Researcher: The target is an FeS cluster biogenesis domain-containing protein from Thermoactinomyces: MEISDLAAGKLHWLLYQEQQSENHPLGVKIVSLTSGCNSPVYALEITETDPACEQENIKGIPFMWQAGEKEWIQGLKIDYDPVRRKFSLTHQHPPRMPDCPIA

The starting design is an antibody Fv, numbered sequentially along each chain: VH: EVQLVESGGGLVQPGGSLRLSCVASGFINEYLVMNWVRQAPGKGLEWLSYINSDGSTIYYADSVKGRFTISRDNAKNSMYLQMNSLRAEDTAVYYCVRSIDHKNLYVLFRRYISWGQGTLVTVSS VL: DIVMTQSPLSLPVTPGEPASISCRSSQSLEQFDLTLLDWYLQKPGQSPQLLIYLADDRESGVPDRFSGSGSGTDFTLKISRVEAEDVGVYYCMQSRGLMTFGQGTRLEIK

Computed backbone of the complex, before any changes:
């Protein structure tokens, strides 16, 4: 998984702000809102770290995701558009399961 | 693609009861929530009720609180609206709406929301 | 509850001309970096369909003549050139709290 410096800086700022009101260490959870053979829809949640999740520190950010999703996660690229003030997510080479029908 | 199918609408007398069902295709996780929204003839959209993924959090609009009960059965991919003490002003098309709980989501890369086709409830003497 | 107020409520438009719809909320719709304001079109006899989400992101398949703008409590939907298939009722909706809707704007061809 890759993250641009702009996106990493923005996530650090969000983590810092949220940590001010929390006693537990926080991380960035990559959440899949869909499942199955279709390309996942992702969101980012700032929440306390969960030992049941797989974790990776990238540019000083503690990322985590549900176990078994690493193949999808490892090819993600997170970027940030400072003009629109929005994150973007791309997957240049999404994995394809051989026995899944293409929707 | 998620499809939502409402059923159980019909004609009922004032003071009567009716149970609406919504069958939702797709999977369930802690971020996907269900709502009931209605639209009276010639009127706008009115939110009625919310239920989270495991049913632990439920909300009602004041207009239906105490008369309507939302529930779900995740084994059947179904949500229900039990409507009691029905009034003429409850006449409407009722929609189920599946959406995302934004409570702790800081970044969303696209919108995920689905509406059913609606089921007509008519409350008339 | 967050009250959503639309104007105008009725919008007759000559085909090919622009249209603009205003939506105001009783509270800010900003949560973290999300602007939790969506626009829907309900064509006659159909369920509402999403046009614009997060204030200014166009849903897939929505023509680029539709655009959203605004932040905080003040939002606008614009149609650069109205076409016959754009007839229907337009709703703004907020999802910062429990979802609530504007009153609707009926767009008609005159």
């Amino acid at each position: 998984m890759e993250i641009s410096d702009l996106a990493a800086g923005k996530l650090h700022w969000l983590l810092y702000q949220e940590q001010q009101s929390e006693n537990h260490p926080l991380g960035v959870k990559i959440v899949s809102l869909t499942s199955g053979c279709n390309s996942p829809v992702y969101a980012l949640e700032i929440t306390e770290t969960d030992p049941a999740c797989e974790q990776e520190n990238i540019k000083g950010i503690p990322f985590m995701w549900q176990a078994g999703e690493k193949e999808w996660i490892q090819g993600l690229k997170i970027d940030y558009d400072p003009v629109r003030r929005k994150f973007s997510l791309t997957h240049q080479h999404p994995p394809r399961m051989p026995d899944c029908p293409i929707a | 693609e998620v499809q939502l199918v409402e059923s159980g609408g019909g004609l009922v007398q004032p003071g009567g009861s009716l149970r609406l069902s919504c069958v939702a295709s797709g999977f369930i996780n802690e971020y996907l929530v269900m709502n009931w929204v209605r639209q009276a003839p010639g009127k706008g959209l009115e939110w009625l009720s919310y239920i989270n993924s495991d049913g632990s959090t439920i909300y009602y609009a004041d207009s239906v609180k105490g008369r309507f009960t939302i529930s779900r059965d995740n084994a059947k991919n179904s949500m229900y609206l039990q409507m009691n003490s029905l009034r003429a002003e409850d006449t409407a098309v009722y929609y189920c709406v599946r959406s995302i709980d934004h409570k702790n989501l800081y970044v969303l890369f696209r919108r995920y929301i689905s509406w059913g086709q609606g089921t007509l409830v008519t409350v008339s003497s | 509850d967050i009250v959503m107020t639309q104007s105008p409520l009725s919008l007759p438009v000559t085909p090919g001309e622009p249209a603009s719809i205003s939506c105001r909320s009783s509270q800010s719709l900003e949560q973290f970096d999300l602007t939790l304001l969506d626009w829907y079109l309900q064509k006659p006899g159909q369920s509402p369909q999403l046009l614009i989400y997060l204030a200014d992101d166009r849903e897939s398949g929505v023509p680029d003549r539709f655009s959203g703008s605004g932040s905080g409590t003040d939002f606008t939907l614009k149609i650069s050139r109205v076409e016959a298939e754009d007839v229907g009722v337009y709703y703004c909706m907020q999802s910062r709290g429990l979802m609530t809707f504007g009153q609707g704007t009926r767009l008609e061809i005159k």

How does it sit?

Modeller: Every structure and binding effect here is computed, not measured. Heavy-chain CDR-H3 lies along the target's V41 to I46 strand, hydrogen bonding to the L44 backbone and reaching F87 to L89. CDR-H1 covers target V31 to S35. Light-chain D33 forms a salt bridge with target K10, as do D56 and D57 with target R84 and K86.

Researcher: Take heavy-chain F27L, V107L and Y112W with light-chain D33K. F27 contacts target L33 to S35, V107 meets L44 and F87, Y112 touches T34, and D33 pairs with K10. Which binds more strongly, mutant or parent?

Modeller: The parent sequence, by prediction. The mutant docks differently: heavy-chain L27 moves to target Q17, L107 touches L14 and F87 without the L44 backbone bond, and W112 has no stable partner. Light-chain K33 moves to target S32 and L33, perhaps repelled by K10.

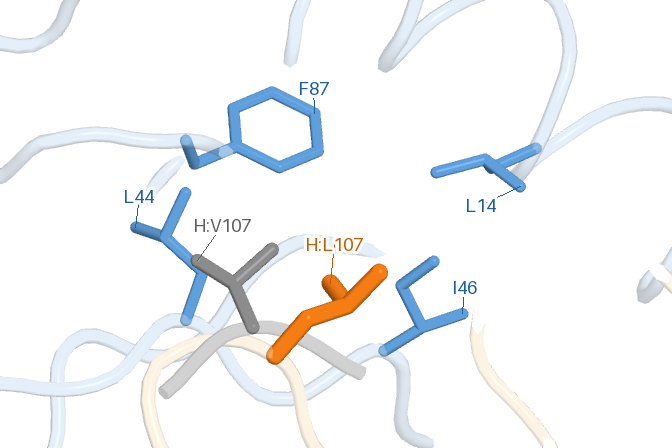
Heavy-chain V107L near target L14, L44 and F87, with the old side chain gray, the new one orange and target residues blue. Dashes in these pictures mark polar contacts in a single prediction; the text follows the consensus of the predictions, so the two can differ.

Researcher: Heavy-chain N29 hydrogen bonds to the target's S32 backbone, and Y31 to E45 while touching V31 and L33. Do N29H and Y31L make a better or worse binder?

Modeller: A much worse one, as predicted, with no reliable pose. Losing both hydrogen bonds may contribute.

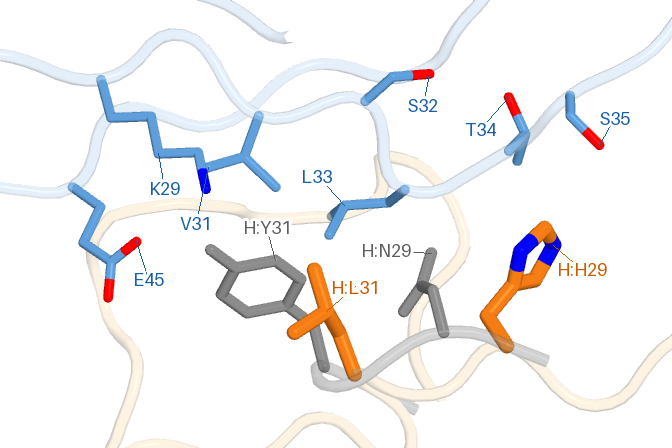
Heavy-chain N29H and Y31L laid onto the earlier pose, near target V31, S32 and E45.

Researcher: Heavy-chain L108 grazes target L33 and A43, while F109 spans Y42 to L44 and F87 to L89. Is the L108F, F109V mutant a weaker or stronger partner?

Modeller: Weaker, the prediction says. F108 rests on target L33, and V109 keeps only S88 and L89. Thinner packing may matter, but the mutations aren't separated.

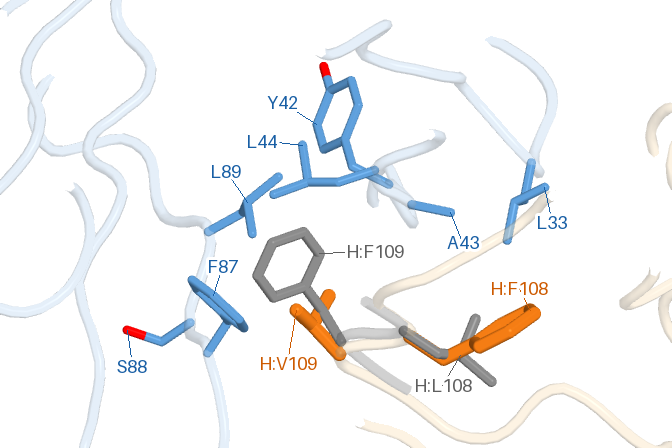
Heavy-chain L108F and F109V near target L33, L44, F87 and L89.

Researcher: True or false: heavy-chain F27N and F109G, removing the rings on target L33 to S35 and around L44 and F87, cost binding.

Modeller: False; predicted binding is retained, though the parent sequence stays. N27 hydrogen bonds to target S35 through backbone, and G109 pairs backbones with Y42. Those bonds may offset the lost packing.

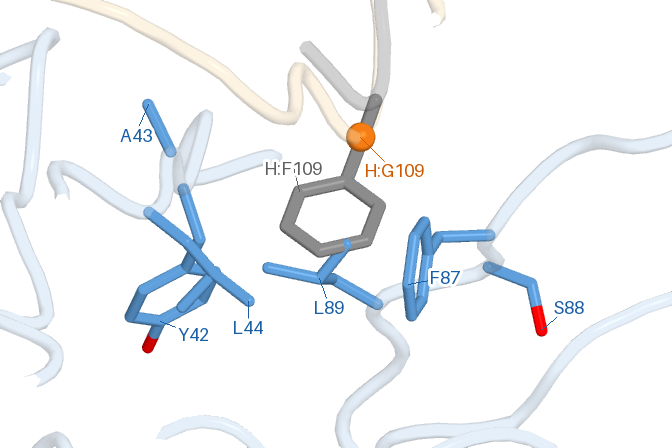
Heavy-chain F109G near target Y42, L44 and F87.

Researcher: Heavy-chain Y31 bonds to target E45, and light-chain D56 pairs with R84 and K86. With Y31N and D56R, is the binder less sticky?

Modeller: Yes, far less in the prediction, and no credible pose emerges. Arginine facing two positive target residues is a plausible cause, though Y31N may share the blame.

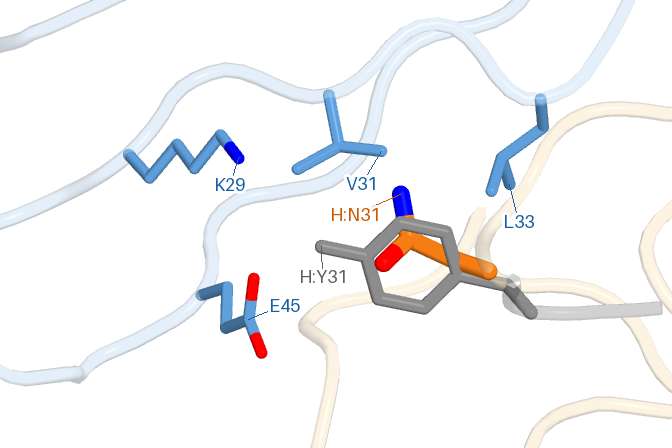
Heavy-chain Y31N near target V31, L33 and E45.

Researcher: Heavy-chain L32 skims target L33, L105 touches A43, and V107 meets L44 and F87; light-chain F32 has no regular partner. Any penalty from heavy-chain L32F, L105R and V107I with light-chain F32L?

Modeller: None; it's a large predicted bonus, and this becomes the parent sequence. The pose shifts. Heavy-chain R105 forms salt bridges with target E18 and E22 and pairs backbones with I46. I107 keeps the L44 bond and F87 contact, F32 still skims L33, and light-chain L32 reaches E18. Heavy-chain N29, Y31 and Y106 lose their hydrogen bonds, while Y112 gains one to the target's Y42 backbone. Charge pairing probably helps, but no mutation is isolated.

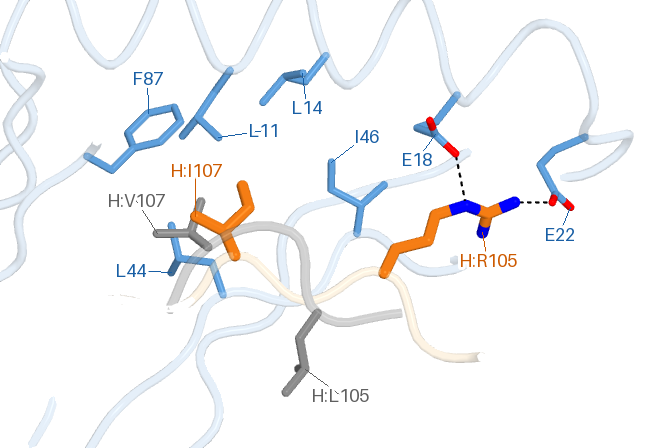
Heavy-chain L105R and V107I near target E18, E22, L44 and I46.

Researcher: Now heavy-chain Y31L and F32G, with light-chain L32I and D57I. The old residues respectively touch target V31 and L33, graze L33, contact E18, and pair with R84 and K86. Which ranks higher?

Modeller: The parent sequence is predicted to bind far more strongly. The mutant has no dependable pose, possibly because D57's salt bridges go along with CDR-H1 bulk.

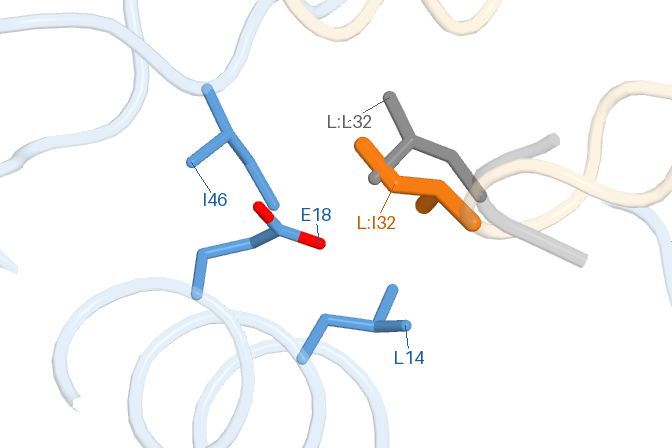
Light-chain L32I near target L14, E18 and I46.

Researcher: Heavy-chain R105 holds target E18 and E22, and F109 covers L44 and F87 to L89. Better or worse with R105Y and F109Y?

Modeller: Much worse, computationally, with no trustworthy pose. Tyrosine cannot replace arginine's salt bridges, and a hydroxyl at 109 may suit that largely hydrophobic patch poorly.

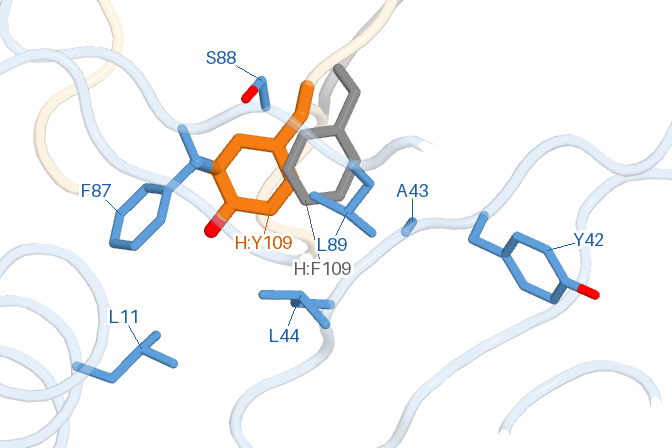
Heavy-chain F109Y near target Y42, L44, F87 and L89.

Researcher: Heavy-chain F109 still covers that patch, and R111 makes no lasting contact. Is the F109I, R111P mutant weaker or stronger?

Modeller: Stronger, the model suggests, so both mutations enter the parent sequence. I109 touches only target L89, P111 stays clear, and heavy-chain I107 gains target I46. The contacts hardly explain the gain; proline might steady the loop.

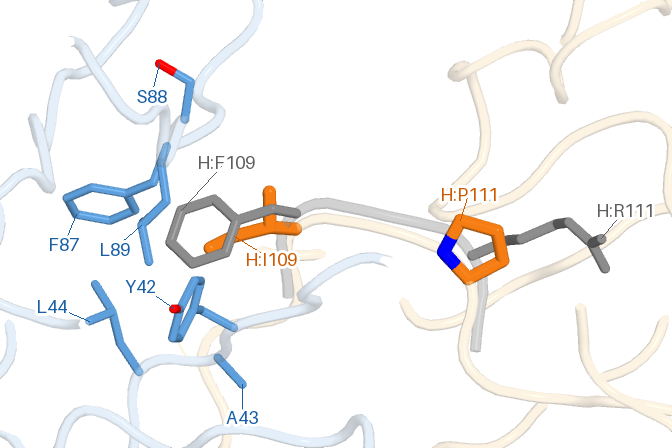
Heavy-chain F109I and R111P, with target L44, F87 and L89.

Researcher: Heavy-chain F27 now brushes target S35 and N38, and I109 touches L89. True or false: F27N and I109L cost binding.

Modeller: False; modelled binding holds level, and the parent sequence stands. N27 brushes target S35, L109 touches F87 and L89, and heavy-chain I107 reaches L14. Leucine seems an adequate hydrophobic substitute.

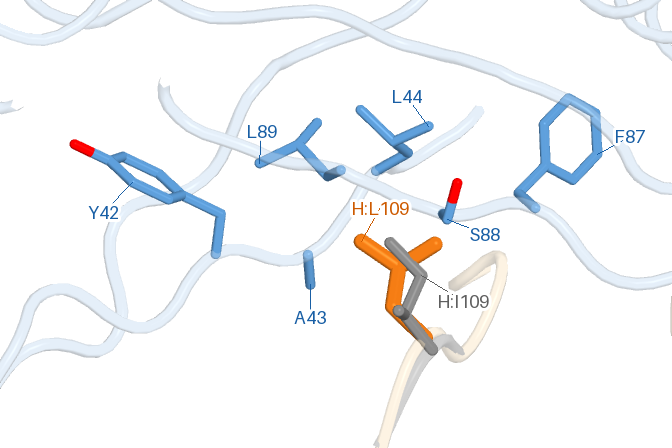
Heavy-chain I109L near target F87 and L89.

Researcher: Heavy-chain R105 bridges target E18 and E22, and light-chain L54 lies against K86. Less sticky with R105H and L54W?

Modeller: Yes, much less, by prediction. H105 keeps the I46 backbone bond and hydrogen bonds to E18, while W54 stays on K86. Both salt bridges vanish, the likeliest cause, since histidine is shorter and mostly neutral.

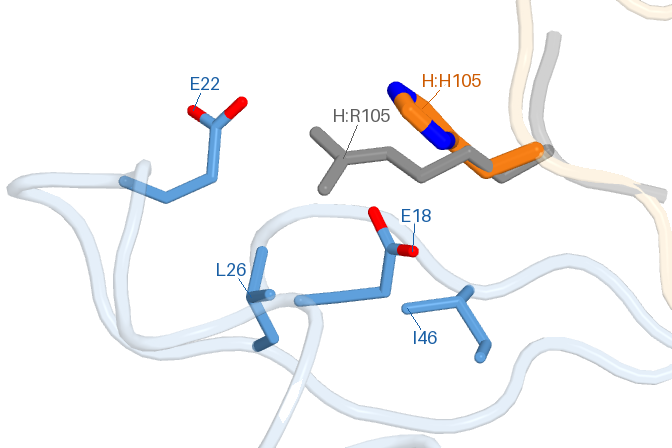
Heavy-chain R105H near target E18, E22 and I46.

Researcher: Heavy-chain G26 grazes target N38, and N29 grazes L33 and T34; light-chain L34 and L54 touch K86. Any penalty from G26L, N29F, L34D and L54I?

Modeller: None predicted, and no bonus, so the parent sequence remains. L26 settles against target N38, while the other three make no persistent contact. Heavy-chain I28 gains packing and a backbone bond at target L33, perhaps compensating.

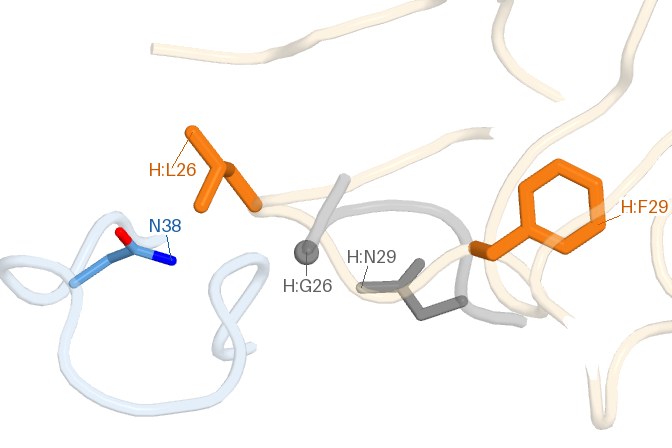
Heavy-chain G26L and N29F near target N38, with the old binder laid onto the new pose.

Researcher: Heavy-chain I100 skims target L33, and light-chain L32 contacts E18. How do I100V and L32W rank against the parent sequence?

Modeller: Far below it in predicted binding. V100 loses its faint contact and W32 still touches E18. Tryptophan might crowd that spot, but the contacts don't account for such a drop.

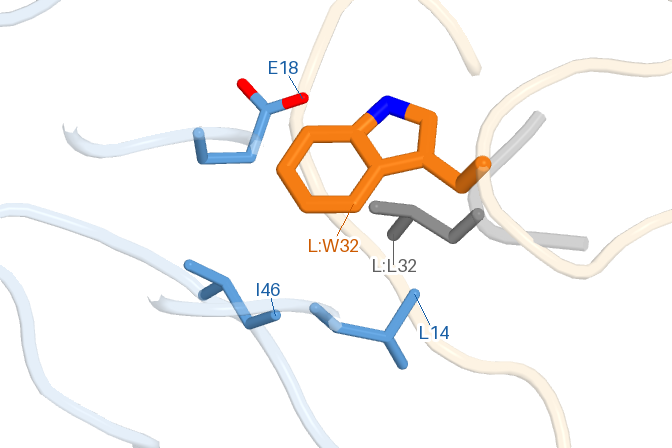
Light-chain L32W near target L14, E18 and I46.

Researcher: Heavy-chain Y31 touches target V31 and L33, while L108 has no consistent partner. Better or worse with Y31K and L108F?

Modeller: A better binder, as computed, and the new parent sequence. K31 keeps target V31, so tyrosine isn't essential there. F108 pairs backbones with L44 and packs against L44 and F87 to L89, much of F109's former patch. Heavy-chain I28 also gains a backbone bond with target L33. The ring probably helps, though L108F accompanied a loss earlier, so its neighbours seem to matter.

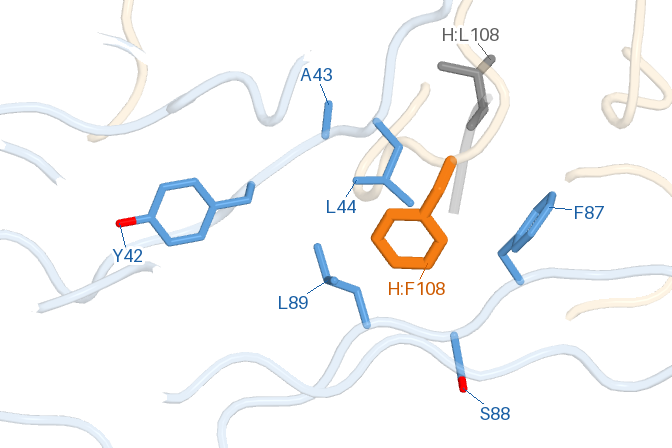
Heavy-chain L108F near target L44, F87, S88 and L89.

Researcher: Heavy-chain Y106 rests on target A43 and E45, and light-chain L32 on E18. Weaker or stronger with Y106F and L32I?

Modeller: Neither, by prediction, and the parent sequence is kept. Both retain their contacts, and light-chain D33 gains target L14. The hydroxyl looks dispensable, and L32I probably didn't drive the earlier collapse.

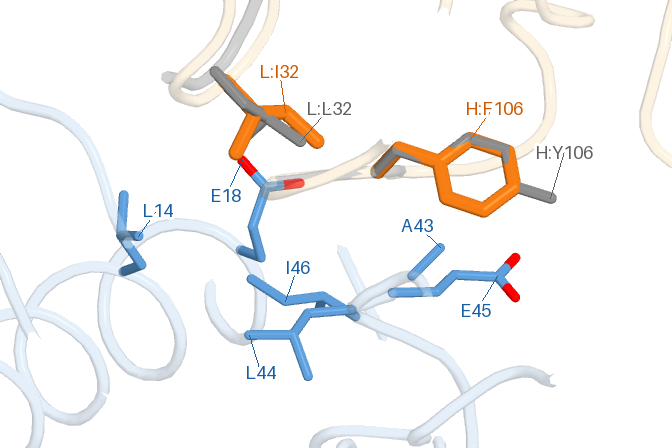
Heavy-chain Y106F and light-chain L32I near target E18, A43 and E45.

Researcher: Which design is best overall?

Modeller: The one carrying heavy-chain Y31K, L32F, L105R, V107I, L108F, F109I and R111P with light-chain F32L. It has a confident interface and far better predicted binding than the start: VH: EVQLVESGGGLVQPGGSLRLSCVASGFINEKFVMNWVRQAPGKGLEWLSYINSDGSTIYYADSVKGRFTISRDNAKNSMYLQMNSLRAEDTAVYYCVRSIDHKNRYIFIRPYISWGQGTLVTVSS VL: DIVMTQSPLSLPVTPGEPASISCRSSQSLEQLDLTLLDWYLQKPGQSPQLLIYLADDRESGVPDRFSGSGSGTDFTLKISRVEAEDVGVYYCMQSRGLMTFGQGTRLEIK

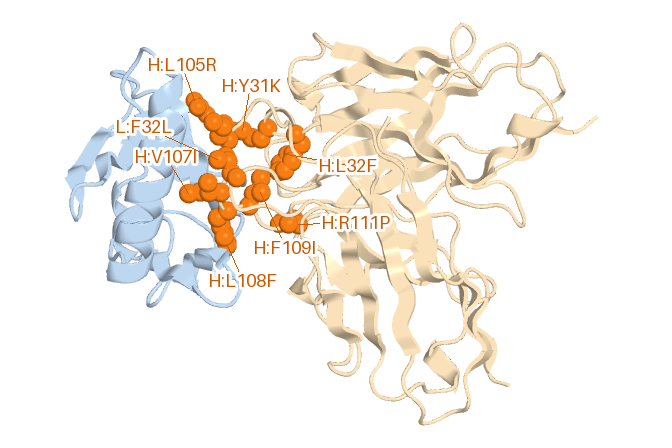
The final complex, target pale blue and binder pale orange, with side chains that differ from the start as orange spheres.

Researcher: What does this target want from a binder?

Modeller: The predictions favor a CDR-H3 that pairs backbones with target L44 and I46. Heavy-chain 105 suits arginine, facing target E18 and E22. Isoleucine at 107 and phenylalanine at 108 cover the hydrophobic surface around L44 and F87, with an aliphatic residue at 109 and a ring at 106. CDR-H1 adds packing around target L33, including a backbone bond from I28. Light-chain D33, D56 and D57 supply negative charge for target K10, R84 and K86.

Although mutations came in groups, the predictions argue against replacing those aspartates, histidine or tyrosine at heavy-chain 105, leucine or asparagine at heavy-chain 31, and tryptophan at light-chain 32.